Student: The target is a HicB domain-containing protein from Lactobacillaceae, and the binder is an antibody Fv.

Target sequence: MANDQKDKRFLLRLDQALYDRLALEANRANQSVNMYIVSLLSENHGTKSFENRQIIGQTVSGADVNMDNGLVLVSGIYYRYLINDNSEVDDKAKYAVIEANGNILTLQKI

Starting design: VH: QVQLVQSGAEVKKPGASVKVSCKASGYTFDILAVHWVRQAPGQGLEWMGRIKPEQGQTKYAPRLQDRVTMTRDTSTSTVYMELSSLRSEDTAVYYCARTGATPTAEGEDLDYWGQGTTVTVSS VL: DVVMTQSPLSLPVTLGQPASISCKSSQSLQNSNGENKLNWFQQRPGQSPRRLIYKASNRLSGVPDRFSGSGSGTDFTLKISRVEAEDVGVYYCMQSRKYPFTFGQGTRLEIK

This is the structural model for those sequences.
């Protein structure tokens, strides 16, 4: 069935204890349970955080990239990384964070 | 408990391809790089490459890069290694391994290794 | 490729005595932060490999403290202070400084 609205609807099954906690939290936030669940999912899936805005433009040393486990250390926090052009990391080089998408940083050699 | 379970042993003829699977269970599949390492009978270890599961980004050993392909399926928490144009010297046990997490106050988490998949290439 | 050379290749040891394994790399494994990208693995008979040491001297969780790693640059050592029967197996060093990652030939530790 084609839907003119931009909404998708589906049945979600929850155990009763989880539903009761969500309903209580939603009520405290002055929201329906549906709105509250959507807000939690939105915070976790594509809403840029204040931390992400602060991190874009930061410089990291190539030596802080761990090619073994696929993580980079930026200001004491470990993130997953992509090298913009998939080149091998040069530990003597500097990299700029040019994009942040959740826990994944895109790094560009500078 | 984190486990990496690999597909079963394979017998192949020269020139064929083999695709080995490595299924992660016990948890958060997408965070850490997964490596493939092989060991020919009576020989040492050879690093083949690695894949970053969420991004799908790969790096391969130059000796193998024309014949190896690593992929993943995040919905089933599985990585794959495919080796084409098989030769008798590709006879080996093939391991997948996932590196440990970040350092903690207790030290770094252990790596997790699959049980190995024996691939025999014979004419 | 970075060549990793281990010695000895065979190491018979009396139970309870120390053991020492040398690993030399053809290039420095030290990065700009002073970290040595050298790892030690153990492979017990019939088992998958297991990482013991990362960054030359750091033990992974659950690795007994009788294992210690040392060294810098191109020269590295794995020591077992008091060898136990469960330590039998092959030990490999591996560099993770540059692709492709490369292993030493292995050192077979046996109880004599």
């Amino acid at each position: 069935m084609a839907n003119d609205q931009k909404d998708k609807r589906f049945l979600l099954r929850l155990d009763q204890a989880l539903y009761d906690r969500l309903a209580l939290e939603a009520n405290r936030a002055n929201q329906s349970v549906n709105m509250y669940i959507v807000s939690l999912l939105s915070e976790n899936h594509g809403t840029k955080s204040f931390e992400n805005r602060q991190i874009i433009g930061q410089t990291v040393s190539g030596a802080d990239v761990n090619m073994d486990n696929g993580l980079v250390l930026v200001s004491g926090i470990y993130y997953r990384y992509l090298i913009n052009d998939n080149s091998e990391v040069d530990d003597k080089a500097k990299y700029a964070v040019i994009e942040a998408n959740g826990n994944i940083l895109t790094l560009q050699k500078i | 408990q984190v486990q990496l379970v690999q597909s079963g042993a394979e017998v192949k003829k020269p020139g064929a391809s083999v695709k080995v699977s490595c299924k992660a269970s016990g948890y958060t599949f997408d965070i850490l790089a997964v490596h493939w390492v092989r060991q020919a009978p009576g020989q040492g270890l050879e690093w083949m490459g690695r894949i970053k599961p969420e991004q799908g980004q790969t790096k391969y050993a130059p000796r193998l890069q024309d014949r190896v392909t690593m992929t993943r399926d995040t919905s089933t928490s599985t990585v794959y290694m495919e080796l084409s144009s098989l030769r008798s010297e590709d006879t080996a046990v093939y391991y997948c391994a996932r590196t440990g997490a970040t350092p903690t106050a207790e030290g770094e988490d252990l790596d997790y290794w699959g049980q190995g998949t024996t691939v025999t290439v014979s004419s | 490729d970075v060549v990793m050379t281990q010695s000895p290749l065979s190491l018979p040891v009396t139970l309870g005595q120390p053991a020492s394994i040398s690993c030399k790399s053809s290039q420095s494994l030290q990065n700009s932060n002073g970290e040595n990208k050298l790892n030690w693995f153990q492979q017990r008979p019939g088992q998958s490999p297991r990482r013991l040491i990362y960054k030359a001297s750091n033990r992974l969780s659950g690795v007994p403290d009788r294992f210690s790693g040392s060294g810098s640059g191109t020269d590295f050592t794995l020591k077992i202070s008091r060898v136990e029967a469960e330590d039998v197996g092959v030990y490999y060093c591996m560099q993770s400084r540059k692709y492709p990652f490369t292993f030493g030939q292995g050192t077979r530790l046996e109880i004599k």

How does the antibody sit on the target?

Tutor: All structures and binding outcomes here come from computation, not measurement. Numbering runs sequentially along each chain.

The antibody surrounds the target loop from Met67 to Asn69, using heavy-chain Ala33, His35 and Thr99 and light-chain Arg51, Tyr99 and Phe101. CDR-H2 lies along the target strand from Arg80 to Leu82, while CDR-L1 meets target Ala63, Asp64 and Asp91.

Student: The first round is heavy-chain E108D, in CDR-H3. What happens?

Tutor: Glu108 only grazes target Asn69. The mutation is predicted to weaken binding, so glutamate stays. No reliable pose emerges for the variant. Aspartate keeps the charge with less reach, but so faint a contact hardly explains the loss.

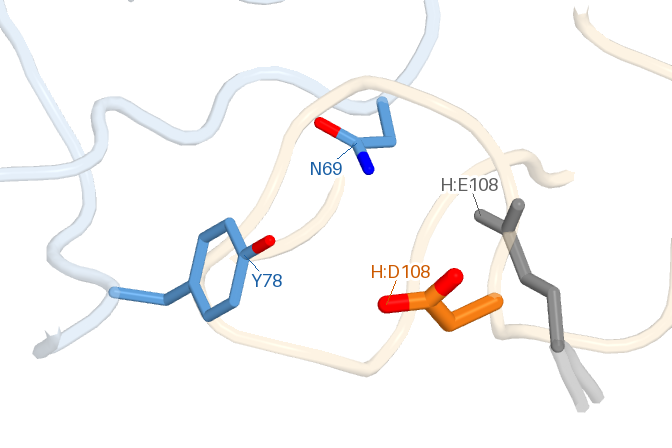
Heavy-chain E108D overlaid on the earlier pose near target Asn69 and Tyr78, with the old side chain gray, the new one orange and target residues blue. Each close-up shows one of several predicted models, with close polar atoms joined by dashes; some don't hold up in repeat predictions, and the text doesn't count them.

Student: What about heavy-chain I31Q, in CDR-H1?

Tutor: Ile31 brushes target Asn69, Leu71 and Arg80. Computed binding goes down, and the mutation is dropped. The variant's placement is uncertain, though a polar amide may suit the edge of target Leu71 less well than a hydrocarbon does.

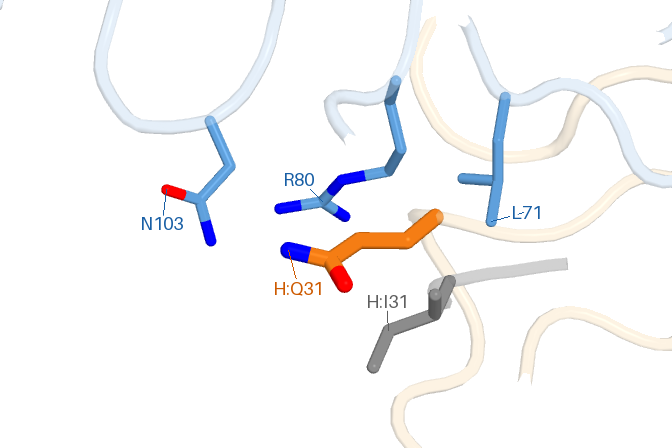
Heavy-chain I31Q overlaid on the earlier pose, with target Leu71, Arg80 and Asn103.

Student: And heavy-chain T99V, in CDR-H3?

Tutor: Thr99 rests against target Asp68 and Asn69. Valine is expected to enhance affinity and is carried forward. It keeps both contacts, while target Asn69 gains packing from heavy-chain Leu32 and a hydrogen bond from the heavy-chain Gly100 backbone. Light-chain Tyr99 loses its hydrogen bond to the target Met67 backbone. Swapping a hydroxyl for a methyl adds nonpolar surface, which may settle better against this loop.

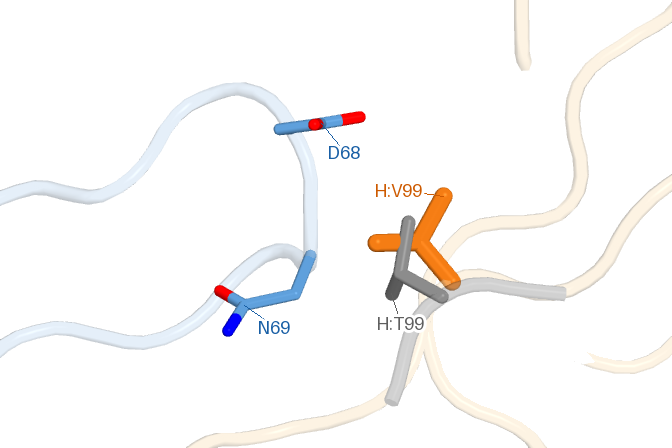
Heavy-chain T99V beside target Asp68 and Asn69.

Student: How does light-chain Y99R, in CDR-L3, fare?

Tutor: Tyr99 lies against target Met67 and Glu88, and its backbone hydrogen-bonds to Glu88. Arginine is predicted to weaken binding greatly, so tyrosine remains. There is no dependable pose to inspect. Despite the nearby glutamate, a charged group is probably a poor cover for the nonpolar methionine.

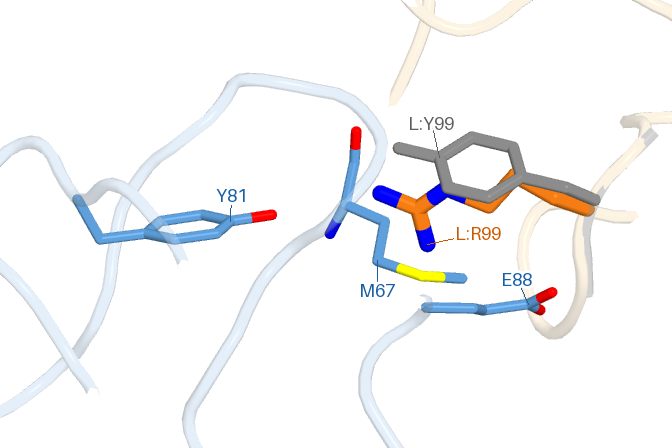
Light-chain Y99R overlaid on the earlier pose, with target Met67, Tyr81 and Glu88.

Student: What does heavy-chain K52F do in CDR-H2?

Tutor: Lys52 touches target Tyr81 and hydrogen-bonds to its backbone. Computed binding goes up sharply, making this the best design so far. Phe52 presses against target Gly70 and Tyr81, although the hydrogen bond is gone and heavy-chain Glu54 loses contact with target Ile104. Glycine has no side chain, so it probably leaves a surface that a flat ring can cover closely.

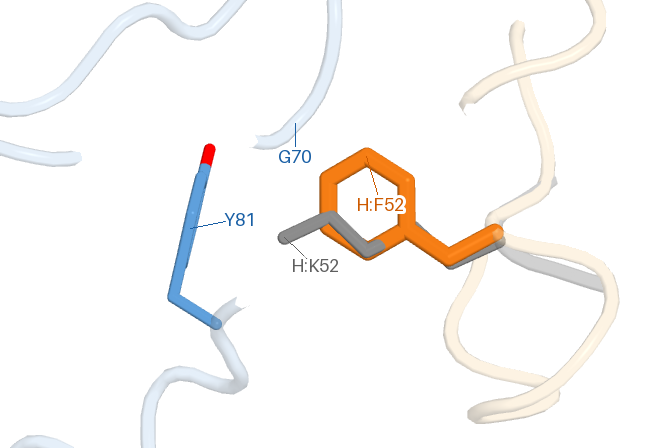
Heavy-chain K52F near target Gly70 and Tyr81, with the old binder overlaid on the new pose.

Student: What comes of heavy-chain E106T, in CDR-H3?

Tutor: Glu106 just reaches target Leu11. Expected affinity is about the same, and the mutation is not kept. Threonine makes no lasting target contact, suggesting that the original touch contributes little.

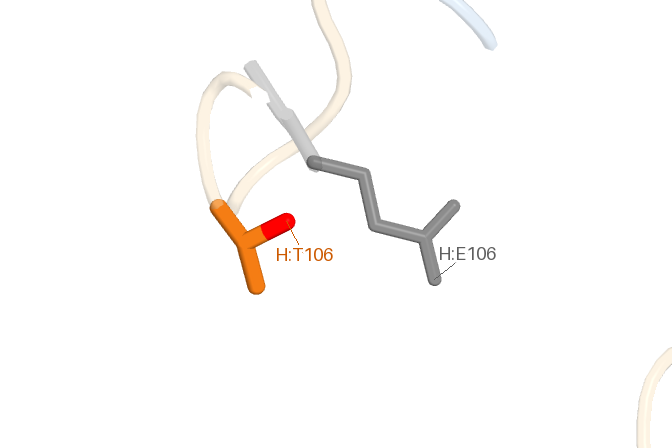
Heavy-chain E106T, with the old binder overlaid on the new pose and no target residue close enough to draw.

Student: And light-chain N31T, in CDR-L1?

Tutor: Asn31 sits against target Asp91. Computed binding hardly moves, so asparagine stays. Threonine, also small and polar, preserves that contact, which may be enough. Light-chain Ser32 loses its backbone hydrogen bond to target Asp91, and light-chain Arg97 nears the likewise positive target Lys92, without evident net cost.

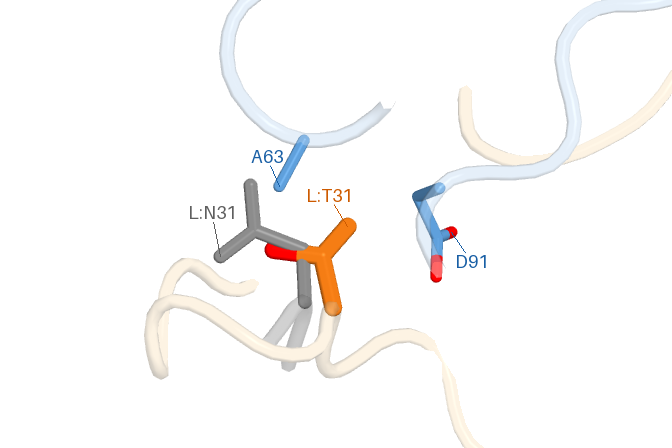
Light-chain N31T beside target Ala63 and Asp91.

Student: What happens with heavy-chain F52I?

Tutor: Phe52 covers target Gly70 and Tyr81. Isoleucine is expected to reduce affinity severely, so phenylalanine is retained. The variant cannot be placed with confidence, but hydrophobicity alone seems insufficient. A shorter, branched side chain probably cannot reproduce the ring's broad contact.

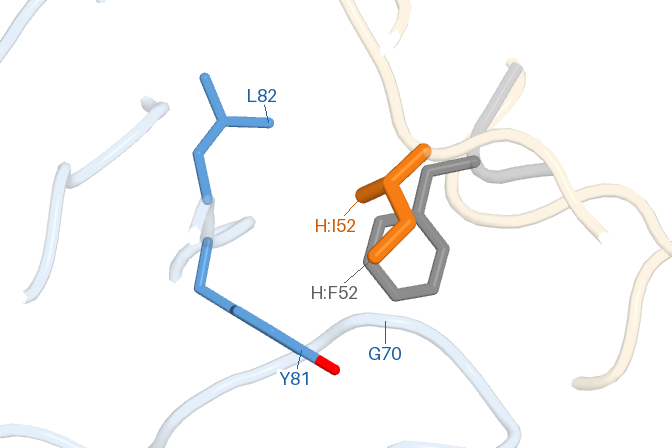
Heavy-chain F52I with target Gly70, Tyr81 and Leu82.

Student: How about heavy-chain L32E, in CDR-H1?

Tutor: Leu32 nestles among target Asn69, Leu71 and Arg80. Computed binding goes down steeply, and leucine stays. Glu32 gives up that packing and forms a salt bridge with target Arg13, as does heavy-chain Asp109. The new charge pairs apparently cannot repay the loss of close nonpolar contact.

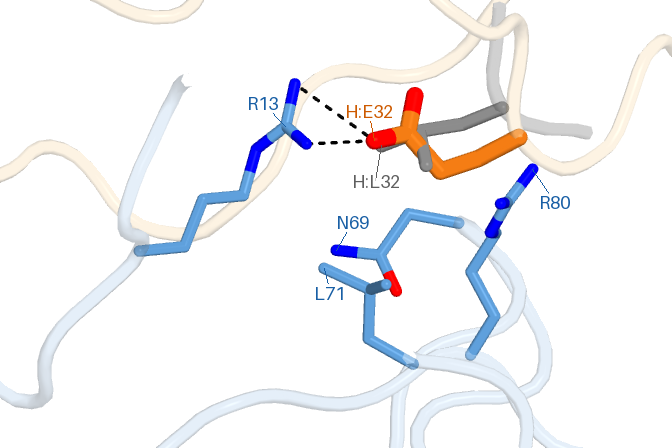
Heavy-chain L32E among target Arg13, Asn69, Leu71 and Arg80.

Student: In the same loop, what does heavy-chain F29D do?

Tutor: Phe29 has no consistent contact with the target. Predicted binding is essentially unchanged, and the mutation is left behind. The Asp29 backbone hydrogen-bonds to target Arg13 and Arg80. Heavy-chain Gln55 gains contact with target Tyr81, and light-chain Tyr99 regains its bond to the target Met67 backbone, but heavy-chain Val99 loses contact with target Asp68. These shifts may offset one another.

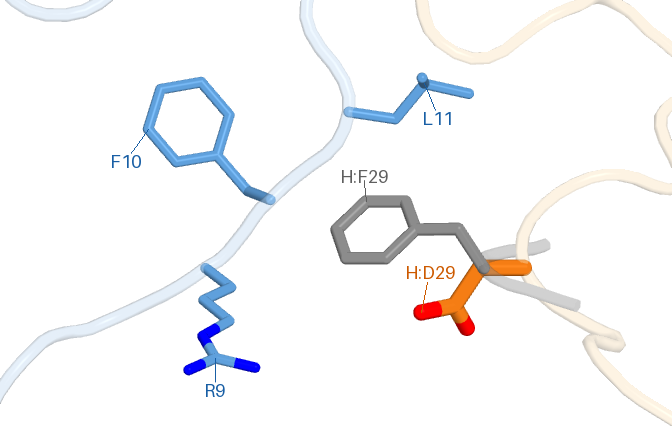
Heavy-chain F29D with target Arg9, Phe10 and Leu11.

Student: And light-chain S32Y, in CDR-L1?

Tutor: Ser32 hydrogen-bonds to target Asp91 through both its backbone and its hydroxyl. Tyrosine is predicted to weaken binding and is not adopted. It keeps the backbone bond and leans on target Asp91 and Lys92, but the hydroxyl's bond to the Asp91 backbone disappears. A short, well-placed polar group seems more useful here than bulk.

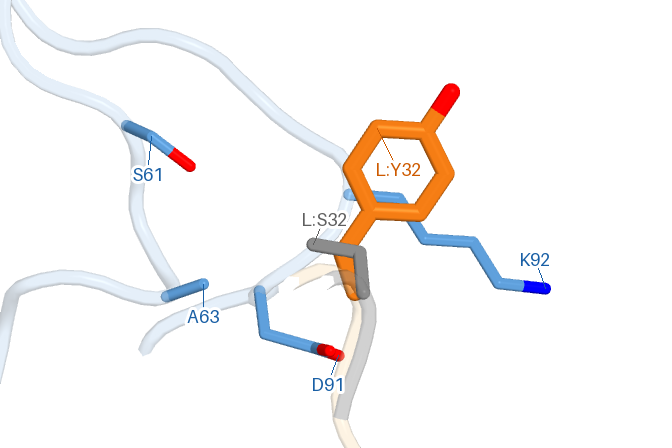
Light-chain S32Y near target Ser61, Ala63, Asp91 and Lys92.

Student: What about light-chain Y99M?

Tutor: Tyr99 contacts target Met67 and Glu88. Expected affinity holds roughly level, so the best design so far stands. Methionine keeps both contacts and the backbone bond to Glu88, suggesting that a sizeable uncharged side chain can serve without a ring. Light-chain Ser32 loses its backbone bond to target Asp91, and light-chain Arg97 approaches target Lys92.

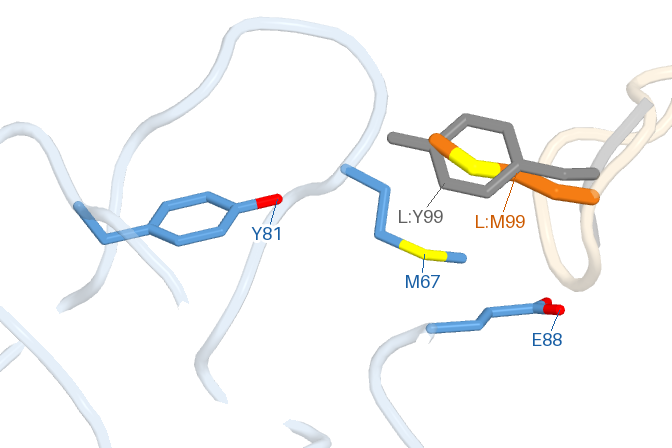
Light-chain Y99M with target Met67, Tyr81 and Glu88.

Student: How does heavy-chain V99Y compare?

Tutor: Val99 touches target Asp68 and Asn69. Computed binding is much the same, and valine remains. Tyrosine packs against Asp68 alone, while heavy-chain Asp109 gains a salt bridge with target Arg13. The position apparently has room for a ring, whose nonpolar surface may substitute for valine's.

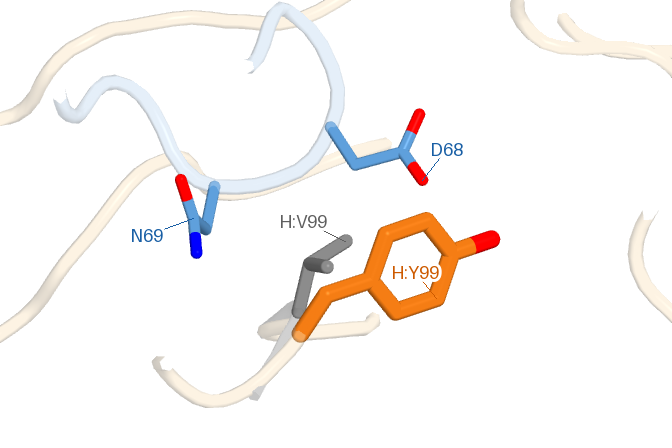
Heavy-chain V99Y beside target Asp68 and Asn69.

Student: What follows from heavy-chain T104A, in CDR-H3?

Tutor: Thr104 skims target Arg13. The mutation is predicted to leave binding about where it is, so threonine stays. Alanine has no stable target contact, and the atoms removed probably add little.

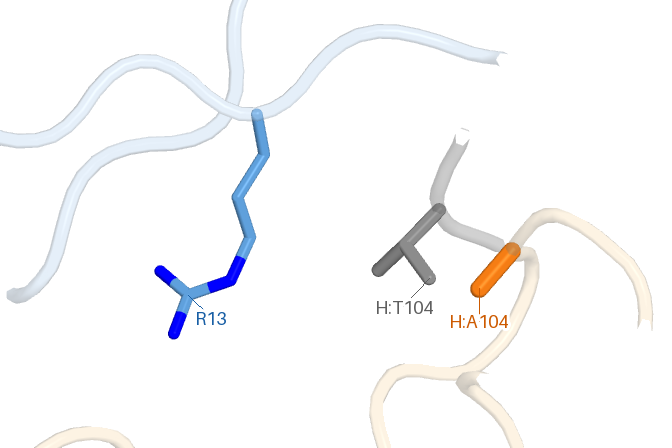
Heavy-chain T104A near target Arg13.

Student: And heavy-chain L110N, also in CDR-H3?

Tutor: Leu110 makes no sustained contact with the target. Asparagine is expected to enhance affinity, and this becomes the best design so far. Asn110 makes none either, so the contacts do not explain the gain. An indirect effect on the loop's shape is possible.

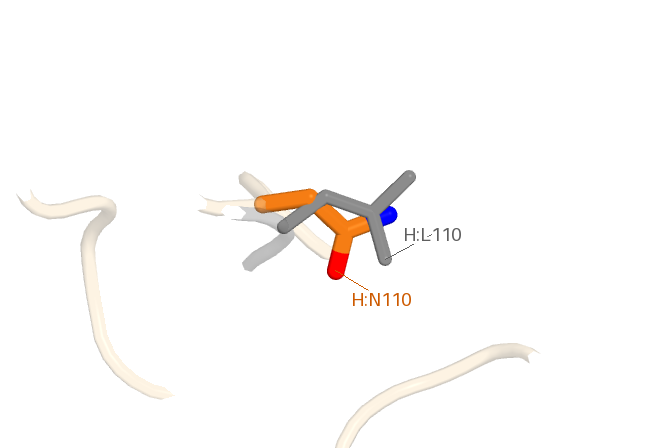
Heavy-chain L110N, with no target residue close enough to draw.

Student: What does light-chain Y99S do?

Tutor: Tyr99 still lies against target Met67 and Glu88, with its backbone bonded to the latter. Computed binding goes down, so tyrosine is kept. Serine scarcely reaches Glu88 and is probably too small to cover Met67. Light-chain Ser32 also loses hydrogen bonds to target Asp91, and light-chain Arg97 moves near target Lys92.

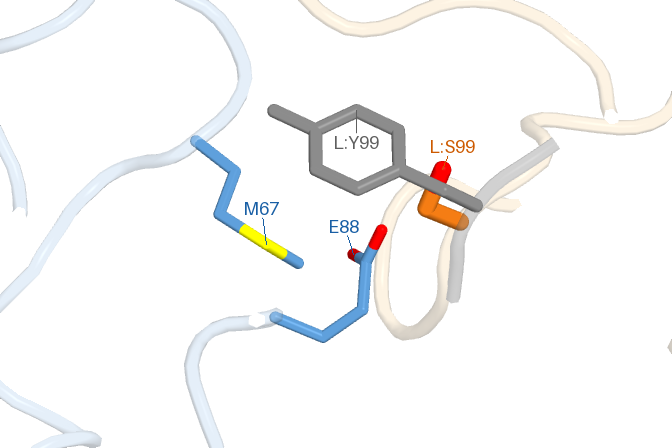
Light-chain Y99S beside target Met67 and Glu88.

Student: Which design is best overall?

Tutor: The one carrying heavy-chain T99V, K52F and L110N. It is predicted to bind far more strongly than the start, with moderate confidence in its modelled interface.

Final design: VH: QVQLVQSGAEVKKPGASVKVSCKASGYTFDILAVHWVRQAPGQGLEWMGRIFPEQGQTKYAPRLQDRVTMTRDTSTSTVYMELSSLRSEDTAVYYCARVGATPTAEGEDNDYWGQGTTVTVSS VL: DVVMTQSPLSLPVTLGQPASISCKSSQSLQNSNGENKLNWFQQRPGQSPRRLIYKASNRLSGVPDRFSGSGSGTDFTLKISRVEAEDVGVYYCMQSRKYPFTFGQGTRLEIK

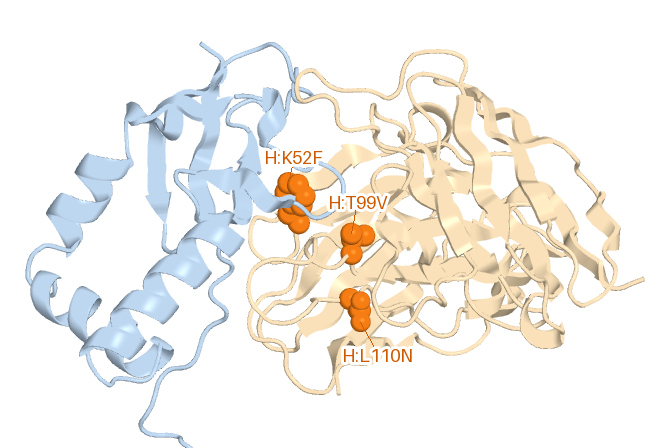
The whole final complex, with the target pale blue, the binder pale orange and side chains that differ from the start as orange spheres.

Student: So what does this target want from a binder?

Tutor: The predictions favor close, uncharged packing around target Met67 to Leu71 and Tyr81. On the heavy chain, that means an aromatic ring at 52, leucine at 32, and valine or tyrosine at 99. Light-chain 99 does best with a substantial uncharged side chain, such as tyrosine or methionine, and light-chain 32 with a small hydrogen-bonding serine. Heavy-chain Ile31, Glu108 and Asn110 are also favored, for less clear reasons.

Modelled salt bridges frame this packing: heavy-chain Glu54 with target Arg80, light-chain Arg51 with target Asp68, and light-chain Arg97 with target Asp91. No round tests their individual worth.

The predictions argue against lysine or isoleucine at heavy-chain 52, a bulky ring at light-chain 32, and a very small side chain at light-chain 99. They also disfavor trading packing for charge at heavy-chain 32 or light-chain 99, even when the target offers an opposite charge nearby.